Designing a minibinder against an RlpA-like protein from Meloidogyne

The surface covered by the binder is a patchwork of short strands and loops on the target, an RlpA-like double-psi beta-barrel domain-containing protein from Meloidogyne. It presents tyrosine rings, acidic side chains, exposed backbone and a loop containing proline and glycine. The binder is a 63-residue miniprotein that meets it with two helices.

Target sequence: MSNIFPLLAIFLYSSLIYGWKVNQSFRGCFTYYDTPGIGACGKQINPQREMLVAISASQWTSANPNADPICKNICVKVDYKGKSITVPVKDKCPGCNSTHIDLSKPAFAKLADLGKGHLCGATIKYIKC

Starting binder sequence: VNPFDGLSPEEREERKRAFRAQLEKIAQRMARLMASDDPPSEDERQRIRREYRRTEFKLRLLD

Structure prediction before any mutation:
Amino acid sequence: MSNIFPLLAIFLYSSLIYGWKVNQSFRGCFTYYDTPGIGACGKQINPQREMLVAISASQWTSANPNADPICKNICVKVDYKGKSITVPVKDKCPGCNSTHIDLSKPAFAKLADLGKGHLCGATIKYIKC
Amino acid sequence: VNPFDGLSPEEREERKRAFRAQLEKIAQRMARLMASDDPPSEDERQRIRREYRRTEFKLRLLD
């Protein structure tokens, strides 16, 4: 009897803390990339010209990435040294840990000089677009 | 033109498994490099990102 309750709580708890949550902020690092193609959310993207973000593969839960909840009108707000952007999630970042985001080139350029390449200390938050 | 159009269903599944394994290896390599004391340069990150994208495209052609 008692073992059933702890197992259920662990299972529910793991589901509730797994991945991203709307309006939850975290500290993280950001990079940029410029490779066009069909993004993980199923649409053609060009990170050289469009405002968008690629999110760690660890935040994806669906077997069909195009249908993942993170693709459904989810944006990321990034605050860095007094600058702020909000960009839509359109792609998966295969080498990112859970607190690392990979911005499109113009999105990164709004926050810092492109020559910096890799910066930490941003406040990052998932929001509804 | 789809270079995989002539494959049997069994051959298509074999190729899908191979490309999924390759994607996993590329992703693990990038994650290890990013976590190391000497992380990759911008140019190296972009090269690995392009390799991942090309392999991902091949997998889409098998769908």

At the outset, the binder's first helix rests on target Pro94 and Gly95. Its second helix runs along the target segment from Thr31 to Ile38 and forms salt bridges with target Asp91 and Asp102. All structures and effects on binding described here are computed, not measured. Every substitution is made in the binder, and each trial is compared with the working design, the best one so far.

The first trial combines Ala27Glu and Phe57Glu. Ala27, in the first helix, lies against target Pro94, while Phe57, in the second, has no lasting target contact. Following these substitutions, the complex shows improved predicted binding, and both are kept. Glu27 still lies against Pro94 and Glu57 stays free. Elsewhere, binder Glu42 gains a hydrogen bond to target Tyr32, and binder Arg53 gains one to the backbone of target Pro36. The benefit may be indirect and cannot be assigned to either substitution.

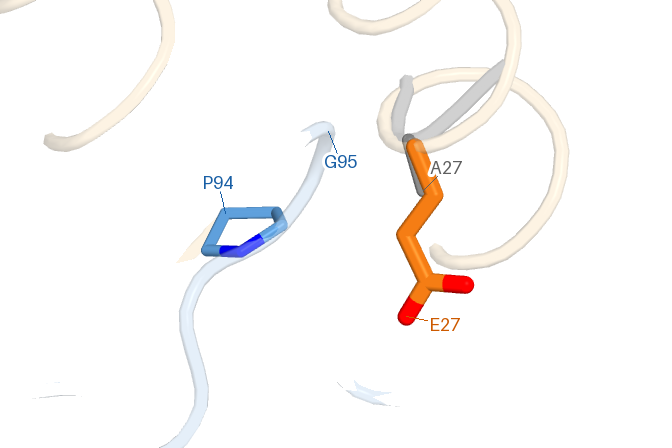
Ala27Glu beside target Pro94 and Gly95, with the old side chain gray, the new one orange and target residues blue. Throughout, dashed lines are the polar contacts of just the one model drawn; a bond that most other predictions lack is treated as absent in the text.

Trial 2 makes Arg45Gln and Arg50Ser in the second helix. Arg45 packs against target Thr31 and hydrogen bonds to the backbone of Gly117, whereas Arg50 only grazes target Thr35. The pair is predicted to make the binder bind far worse and is dropped. No reliable bound arrangement emerges. Losing the reach of Arg45 is a plausible cause, although Arg50 changes too.

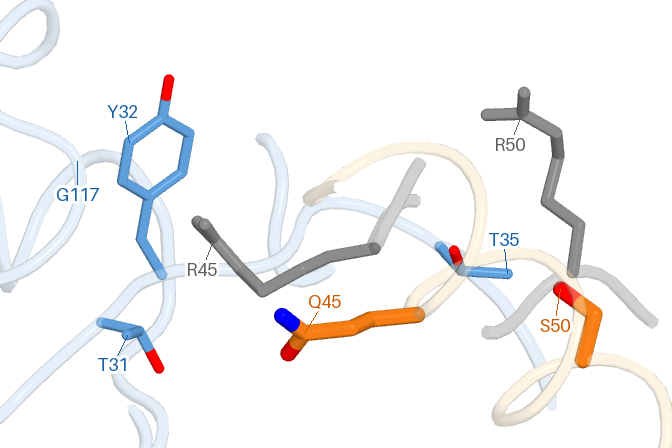
Arg45Gln and Arg50Ser with target Thr31, Tyr32, Thr35 and Gly117.

Trial 3 tests Met30Phe, at a first-helix position touching target Gly95. This variant is a stronger predicted binder and becomes the working design. Phe30 covers both Pro94 and Gly95, and binder Met34 now reaches Gly95 as well. Glycine leaves its backbone exposed and proline offers a nonpolar ring, so a flat aromatic side chain probably suits this loop.

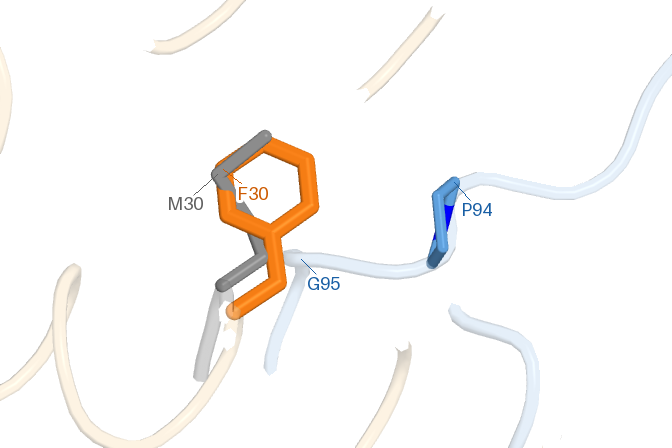
Met30Phe beside target Pro94 and Gly95.

Trial 4 pairs Glu42Ile with Tyr52Met in the second helix. Glu42 rests on target Tyr32, and Tyr52 on target Pro94. The outcome is a large predicted loss of binding, so neither is retained. Both new residues keep those contacts, and Ile42 adds target Gly117. However, binder Gln46 and Arg53 lose backbone hydrogen bonds, and binder Arg49 leaves Pro94 while gaining contact with target Thr35. The helix may sit less well as a whole.

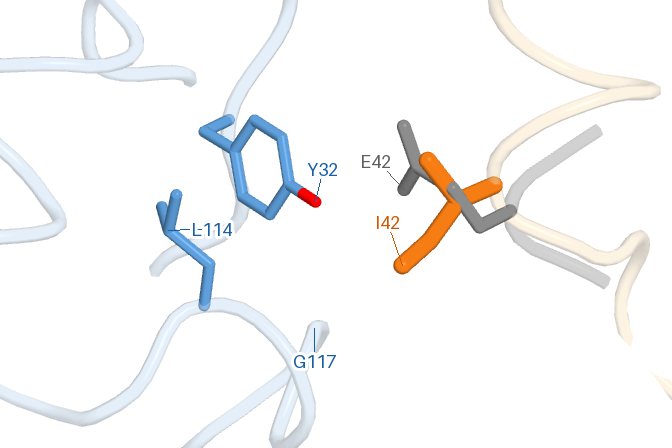
Glu42Ile with target Tyr32, Leu114 and Gly117.

Trial 5 introduces Phe30Trp and Arg53Met. Phe30 covers target Pro94 and Gly95. Arg53, in the second helix, packs on target Thr35, hydrogen bonds to the backbone of Thr35, Pro36 and Ile38, and forms a salt bridge with Asp91. The variant is predicted to be weaker and is set aside. Trp30 extends to target Cys93, but Met53 keeps only the packing on Thr35. The lost polar network is the likelier cause, though the tryptophan is not tested separately.

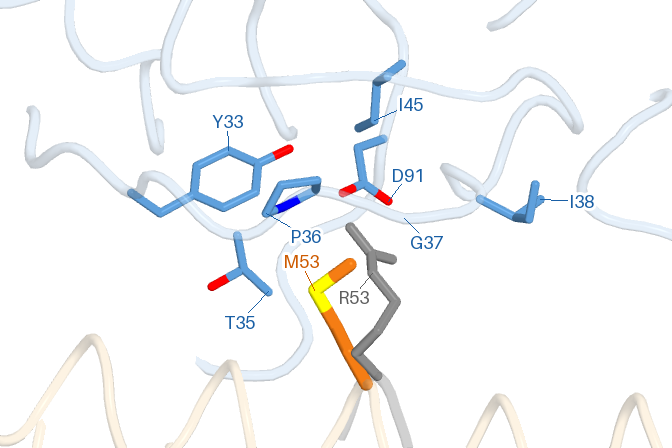
Arg53Met with target Thr35, Pro36, Ile38 and Asp91.

Trial 6 makes Gln46Glu alone. Gln46, in the second helix, packs against target Tyr33 and hydrogen bonds to the backbone of Tyr32. After this change, predicted binding is severely impaired, and glutamine stays. The variant has no dependable modelled position on the target. Glutamate is similar in size but lacks the amide's hydrogen bond donor and brings negative charge near target Asp34. Either difference could matter.

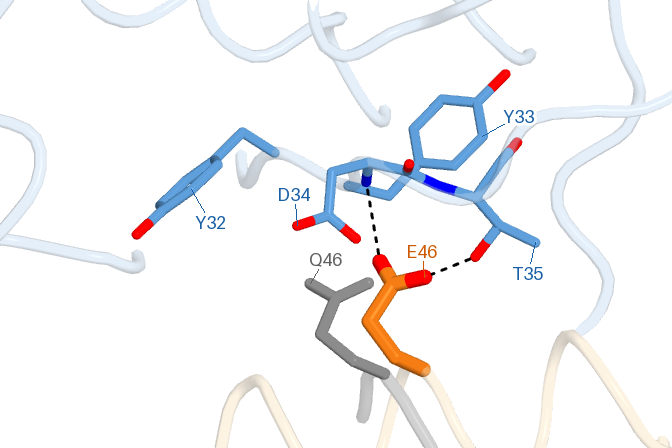
Gln46Glu with target Tyr32, Tyr33, Asp34 and Thr35.

Trial 7 tests Ala31Leu, where the first helix only brushes target Gly95. The substitution is predicted to make the binder bind better and is carried forward. Leu31 packs against both Gly95 and Cys96. Its longer nonpolar side chain probably fills space that alanine leaves open.

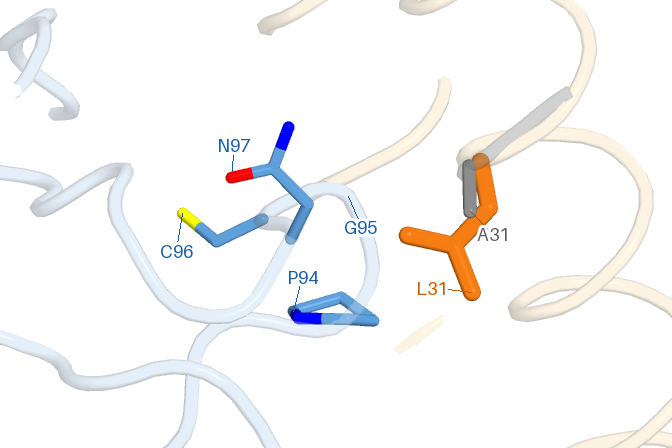
Ala31Leu beside target Pro94, Gly95, Cys96 and Asn97.

Trial 8 combines Phe4Tyr and Glu42His. Phe4 sits in a loop with no persistent target contact, while Glu42 packs on and hydrogen bonds to target Tyr32. The variant is a stronger predicted binder, and both substitutions join the working design. Tyr4 remains free of the target. His42 keeps the packing without the hydrogen bond, and binder Gln46 gains a bond to the backbone of target Asp34. A ring may suit Tyr32, or removing an acid near Asp34 may help, but a contribution from Tyr4 cannot be excluded.

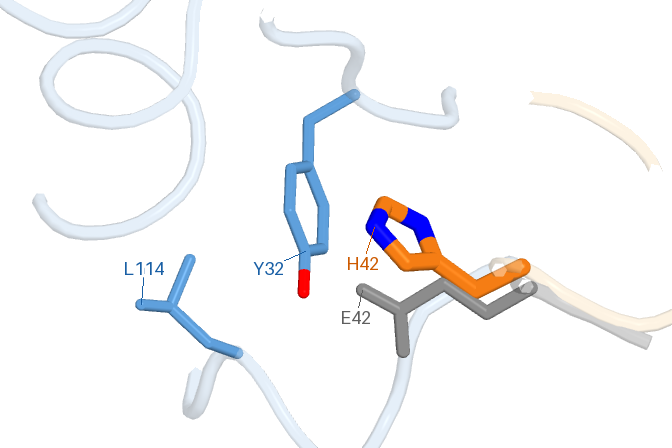
Glu42His with target Tyr32 and Leu114.

Trial 9 pairs Gln46Glu with Arg60Phe. Gln46 now bonds to the backbone of target Tyr32 and Asp34. Arg60, late in the second helix, packs on target Ile38 and bonds to its backbone. The result is a predicted loss of binding, and the pair is discarded. Glu46 finds hydrogen bonds to Asp34 and Thr35 but gives up Tyr32 and sits close to the like charge of Asp34. Phe60 keeps only the packing. New hydrogen bonds apparently do not offset the repulsion and the lost ones.

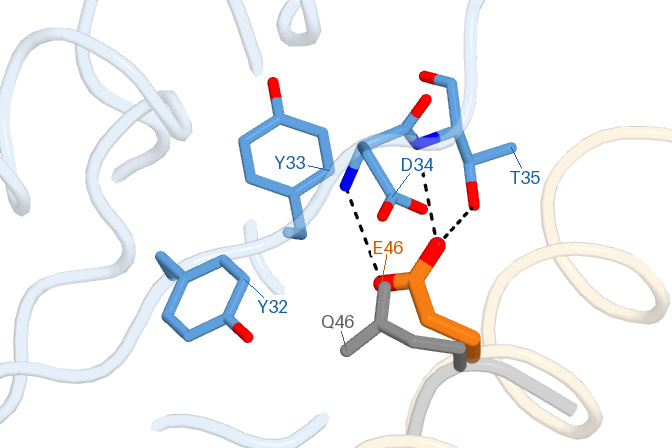
Gln46Glu with target Tyr32, Tyr33, Asp34 and Thr35.

Trial 10 makes Asp63Asn at the binder's C terminus, which has no stable contact with the target. The variant is comparable to the working design in predicted binding and is not adopted. Asn63 is equally detached, so the charge here seems to matter little.

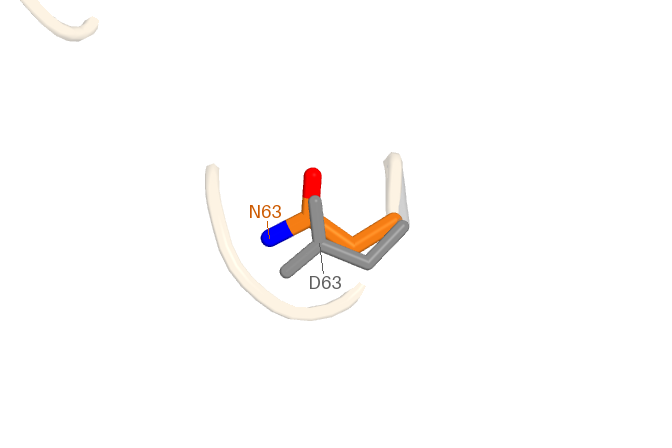
Asp63Asn, with no target residue near enough to draw.

Trial 11 tests Leu33Ala, at a first-helix position that does not consistently touch the target. Following the substitution, predicted binding is essentially unchanged, and leucine remains. Ala33 makes no steady contact either, which probably explains the tolerance.

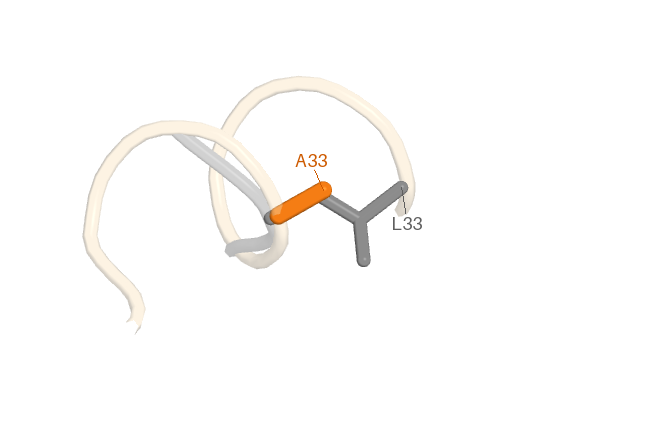
Leu33Ala, with no target residue near enough to draw.

Trial 12 makes Met34Ala, shortening a first-helix residue that rests on target Gly95. The binder is predicted to bind about as well as before, and methionine is retained. Ala34 hardly reaches Gly95, suggesting that this contact contributes little.

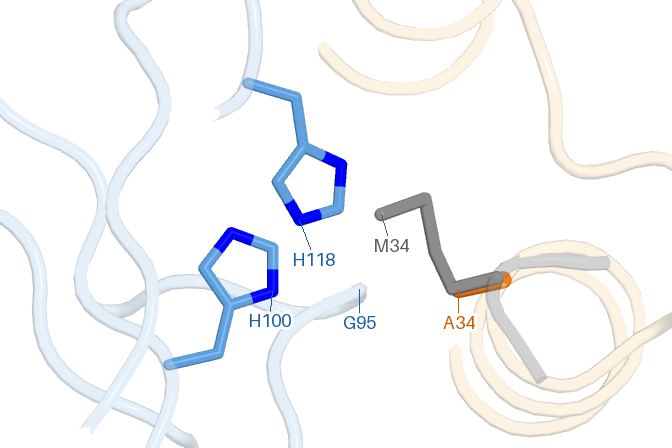
Met34Ala with target Gly95, His100 and His118.

Trial 13 combines His42Val and Arg53Tyr. His42 lies on target Tyr32, and Arg53 links the backbone of target Thr35 and Pro36 to Asp91. This variant is a far weaker predicted binder and is rejected. Val42 still touches Tyr32, and Tyr53 packs on Thr35 and hydrogen bonds to Asp91. The salt bridge and backbone bonds at position 53 disappear, as does the bond from binder Gln46 to target Asp34. A neutral hydroxyl seems a poor replacement for arginine's charged group.

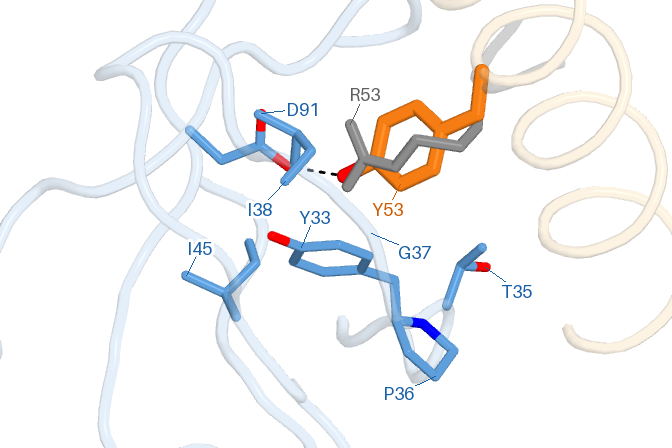
Arg53Tyr with target Thr35, Pro36, Ile38 and Asp91.

Trial 14 alters the same residues, the partners of target Tyr32 and of Thr35, Pro36 and Asp91, with His42Ile and Arg53Asn. The outcome is a large predicted loss of binding, and the working design stands. Ile42 touches target Tyr32 and Gly117, but Asn53 scarcely reaches Thr35, and binder Gln46 again loses its bond to Asp34. Asparagine is probably too short, as well as uncharged.

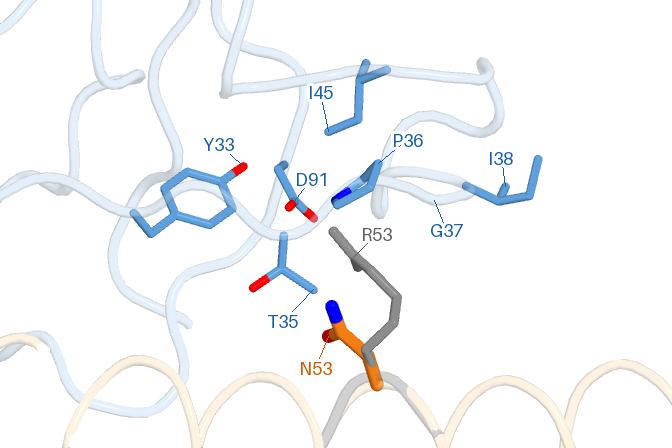
Arg53Asn with target Thr35, Pro36, Ile38 and Asp91.

Trial 15 introduces Gln46Tyr and Arg60Leu, replacing residues that bond to the target backbone at Tyr32 and Asp34, and at Ile38, respectively. The variant is predicted to be much weaker and is not kept. Tyr46 merely packs on target Thr35, Leu60 loses steady contact, and binder Arg45 loses its bond to target Gly117. Backbone hydrogen bonds thus vanish along the second helix, which plausibly loosens it.

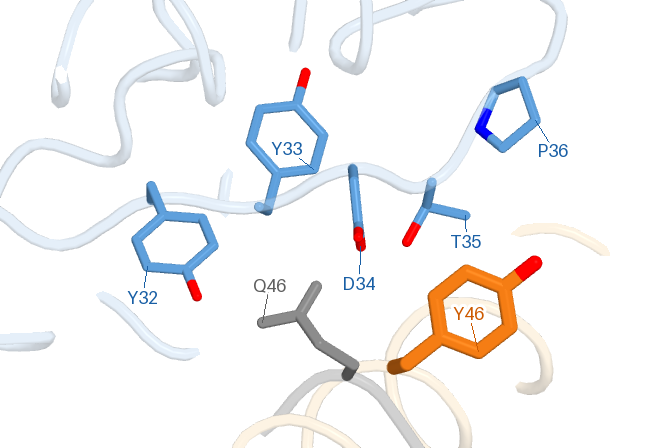
Gln46Tyr with target Tyr32, Tyr33, Asp34 and Thr35.

Trial 16 pairs Glu27His with Arg53Tyr. Glu27 touches target Pro94, while Arg53 engages target Thr35, Pro36 and Asp91. With these substitutions, the complex shows impaired predicted binding, and both are dropped. His27 adds a bond to the Pro94 backbone, but Tyr53 again lacks arginine's salt bridge and backbone bonds. The decline is smaller than in trial 13, so Val42 may have added harm there, or His27 may compensate here.

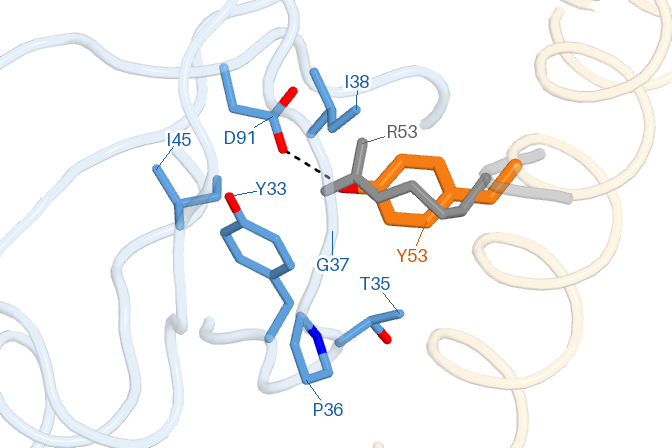
Arg53Tyr with target Thr35, Pro36, Ile38 and Asp91.

Trial 17 combines Leu31Lys and Gln46Tyr. Leu31 covers target Gly95 and Cys96, and Gln46 bonds to the backbone of target Tyr32 and Asp34. Together they are predicted to make the binder bind far worse, and neither is adopted. Lys31 touches only Gly95, while Tyr46 packs on Asp34 without the backbone bonds. Both losses could contribute.

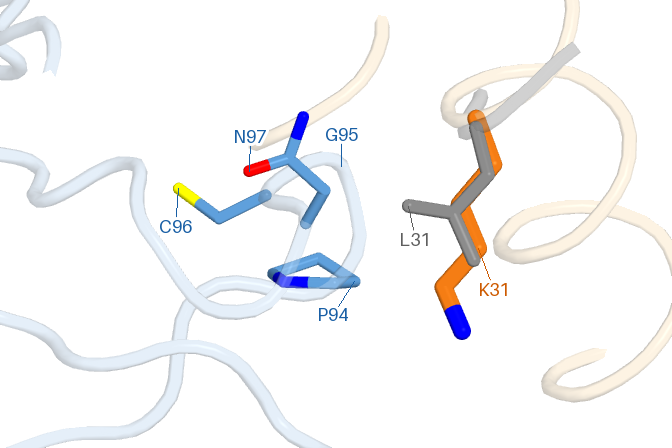
Leu31Lys beside target Pro94, Gly95, Cys96 and Asn97.

Trial 18 makes Glu27Lys, reversing the charge of a residue that rests on target Pro94. This variant is predicted to be about equally effective, so glutamate stays. Lys27 keeps the contact, suggesting that the sign of the charge is unimportant here.

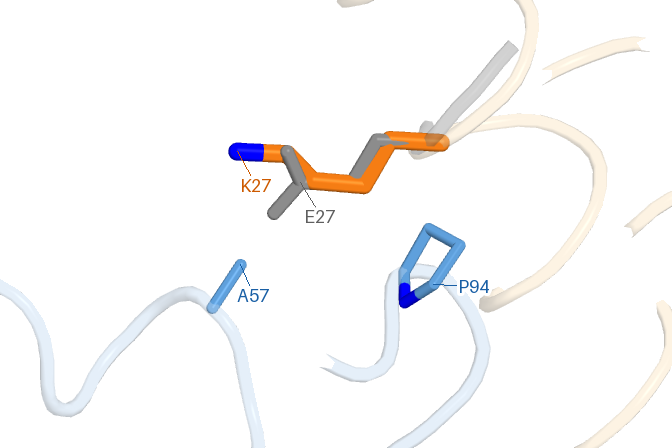
Glu27Lys with target Ala57 and Pro94.

Trial 19 tests Leu31Ile and Arg53Gln. Leu31 packs on target Gly95 and Cys96, and Arg53 engages target Thr35, Pro36 and Asp91. The outcome is a predicted loss of binding, and the pair is set aside. Ile31 misses Cys96, and Gln53 keeps only the bond to the Pro36 backbone. Binder His42 and Gln46 gain bonds to target Asp34 and Thr35, respectively, although Gln46 loses its bond to Tyr32. These gains apparently cannot replace the missing packing and salt bridge.

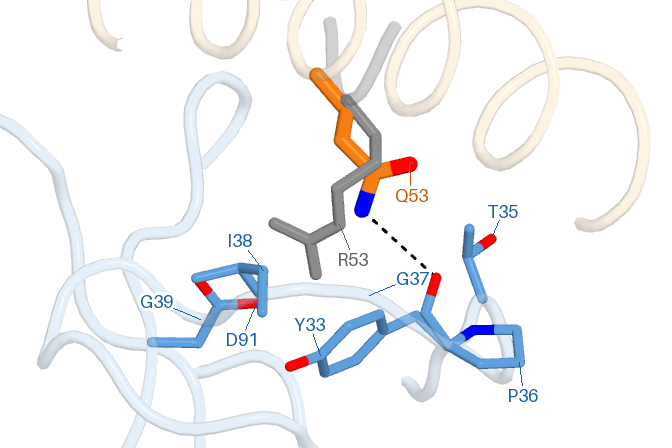
Arg53Gln with target Thr35, Pro36, Ile38 and Asp91.

The best design overall is the one from trial 8, carrying Phe4Tyr, Ala27Glu, Met30Phe, Ala31Leu, Glu42His and Phe57Glu. Its interface is modelled with confidence, and its predicted binding is far better than that of the starting design.

Final binder sequence: VNPYDGLSPEEREERKRAFRAQLEKIEQRFLRLMASDDPPSHDERQRIRREYRRTEEKLRLLD

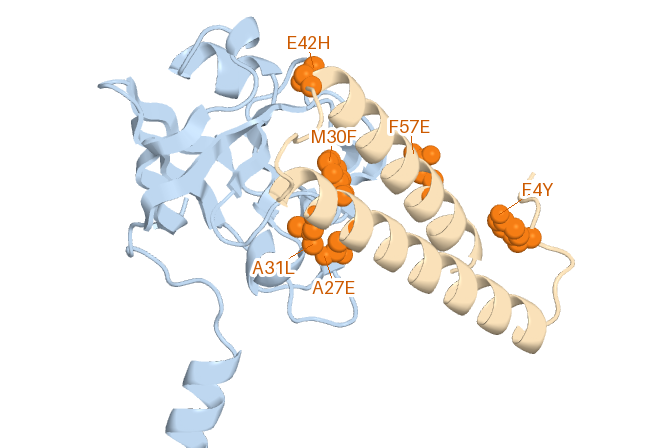
The final complex, with the target pale blue, the binder pale orange and side chains that differ from the start as orange spheres.

Against this target, the predictions favor nonpolar cover over the loop from Pro94 to Cys96. Binder Phe30 and Leu31 provide it, and each helps when introduced alone. Binder Tyr52 also lies on Pro94, while positions 27, 33, 34 and 63 tolerate the single changes tried.

Along the second helix, the predictions favor side chains that donate hydrogen bonds to the target's backbone and complement its acids. Binder Gln46 supplies a neutral amide to target Tyr32 and Asp34, and binder Arg53 joins Thr35 and Pro36 to Asp91. Binder Arg45 and Arg60 reach the backbone of target Gly117 and Ile38, and His42 rests on target Tyr32. Binder Arg49, never itself varied, forms salt bridges with target Asp91 and Asp102. The predictions disfavor an acid at position 46 most directly. They also disfavor tyrosine there, valine or isoleucine at 42, and uncharged replacements for the arginines at 45, 53 and 60, although that evidence comes entirely from paired substitutions.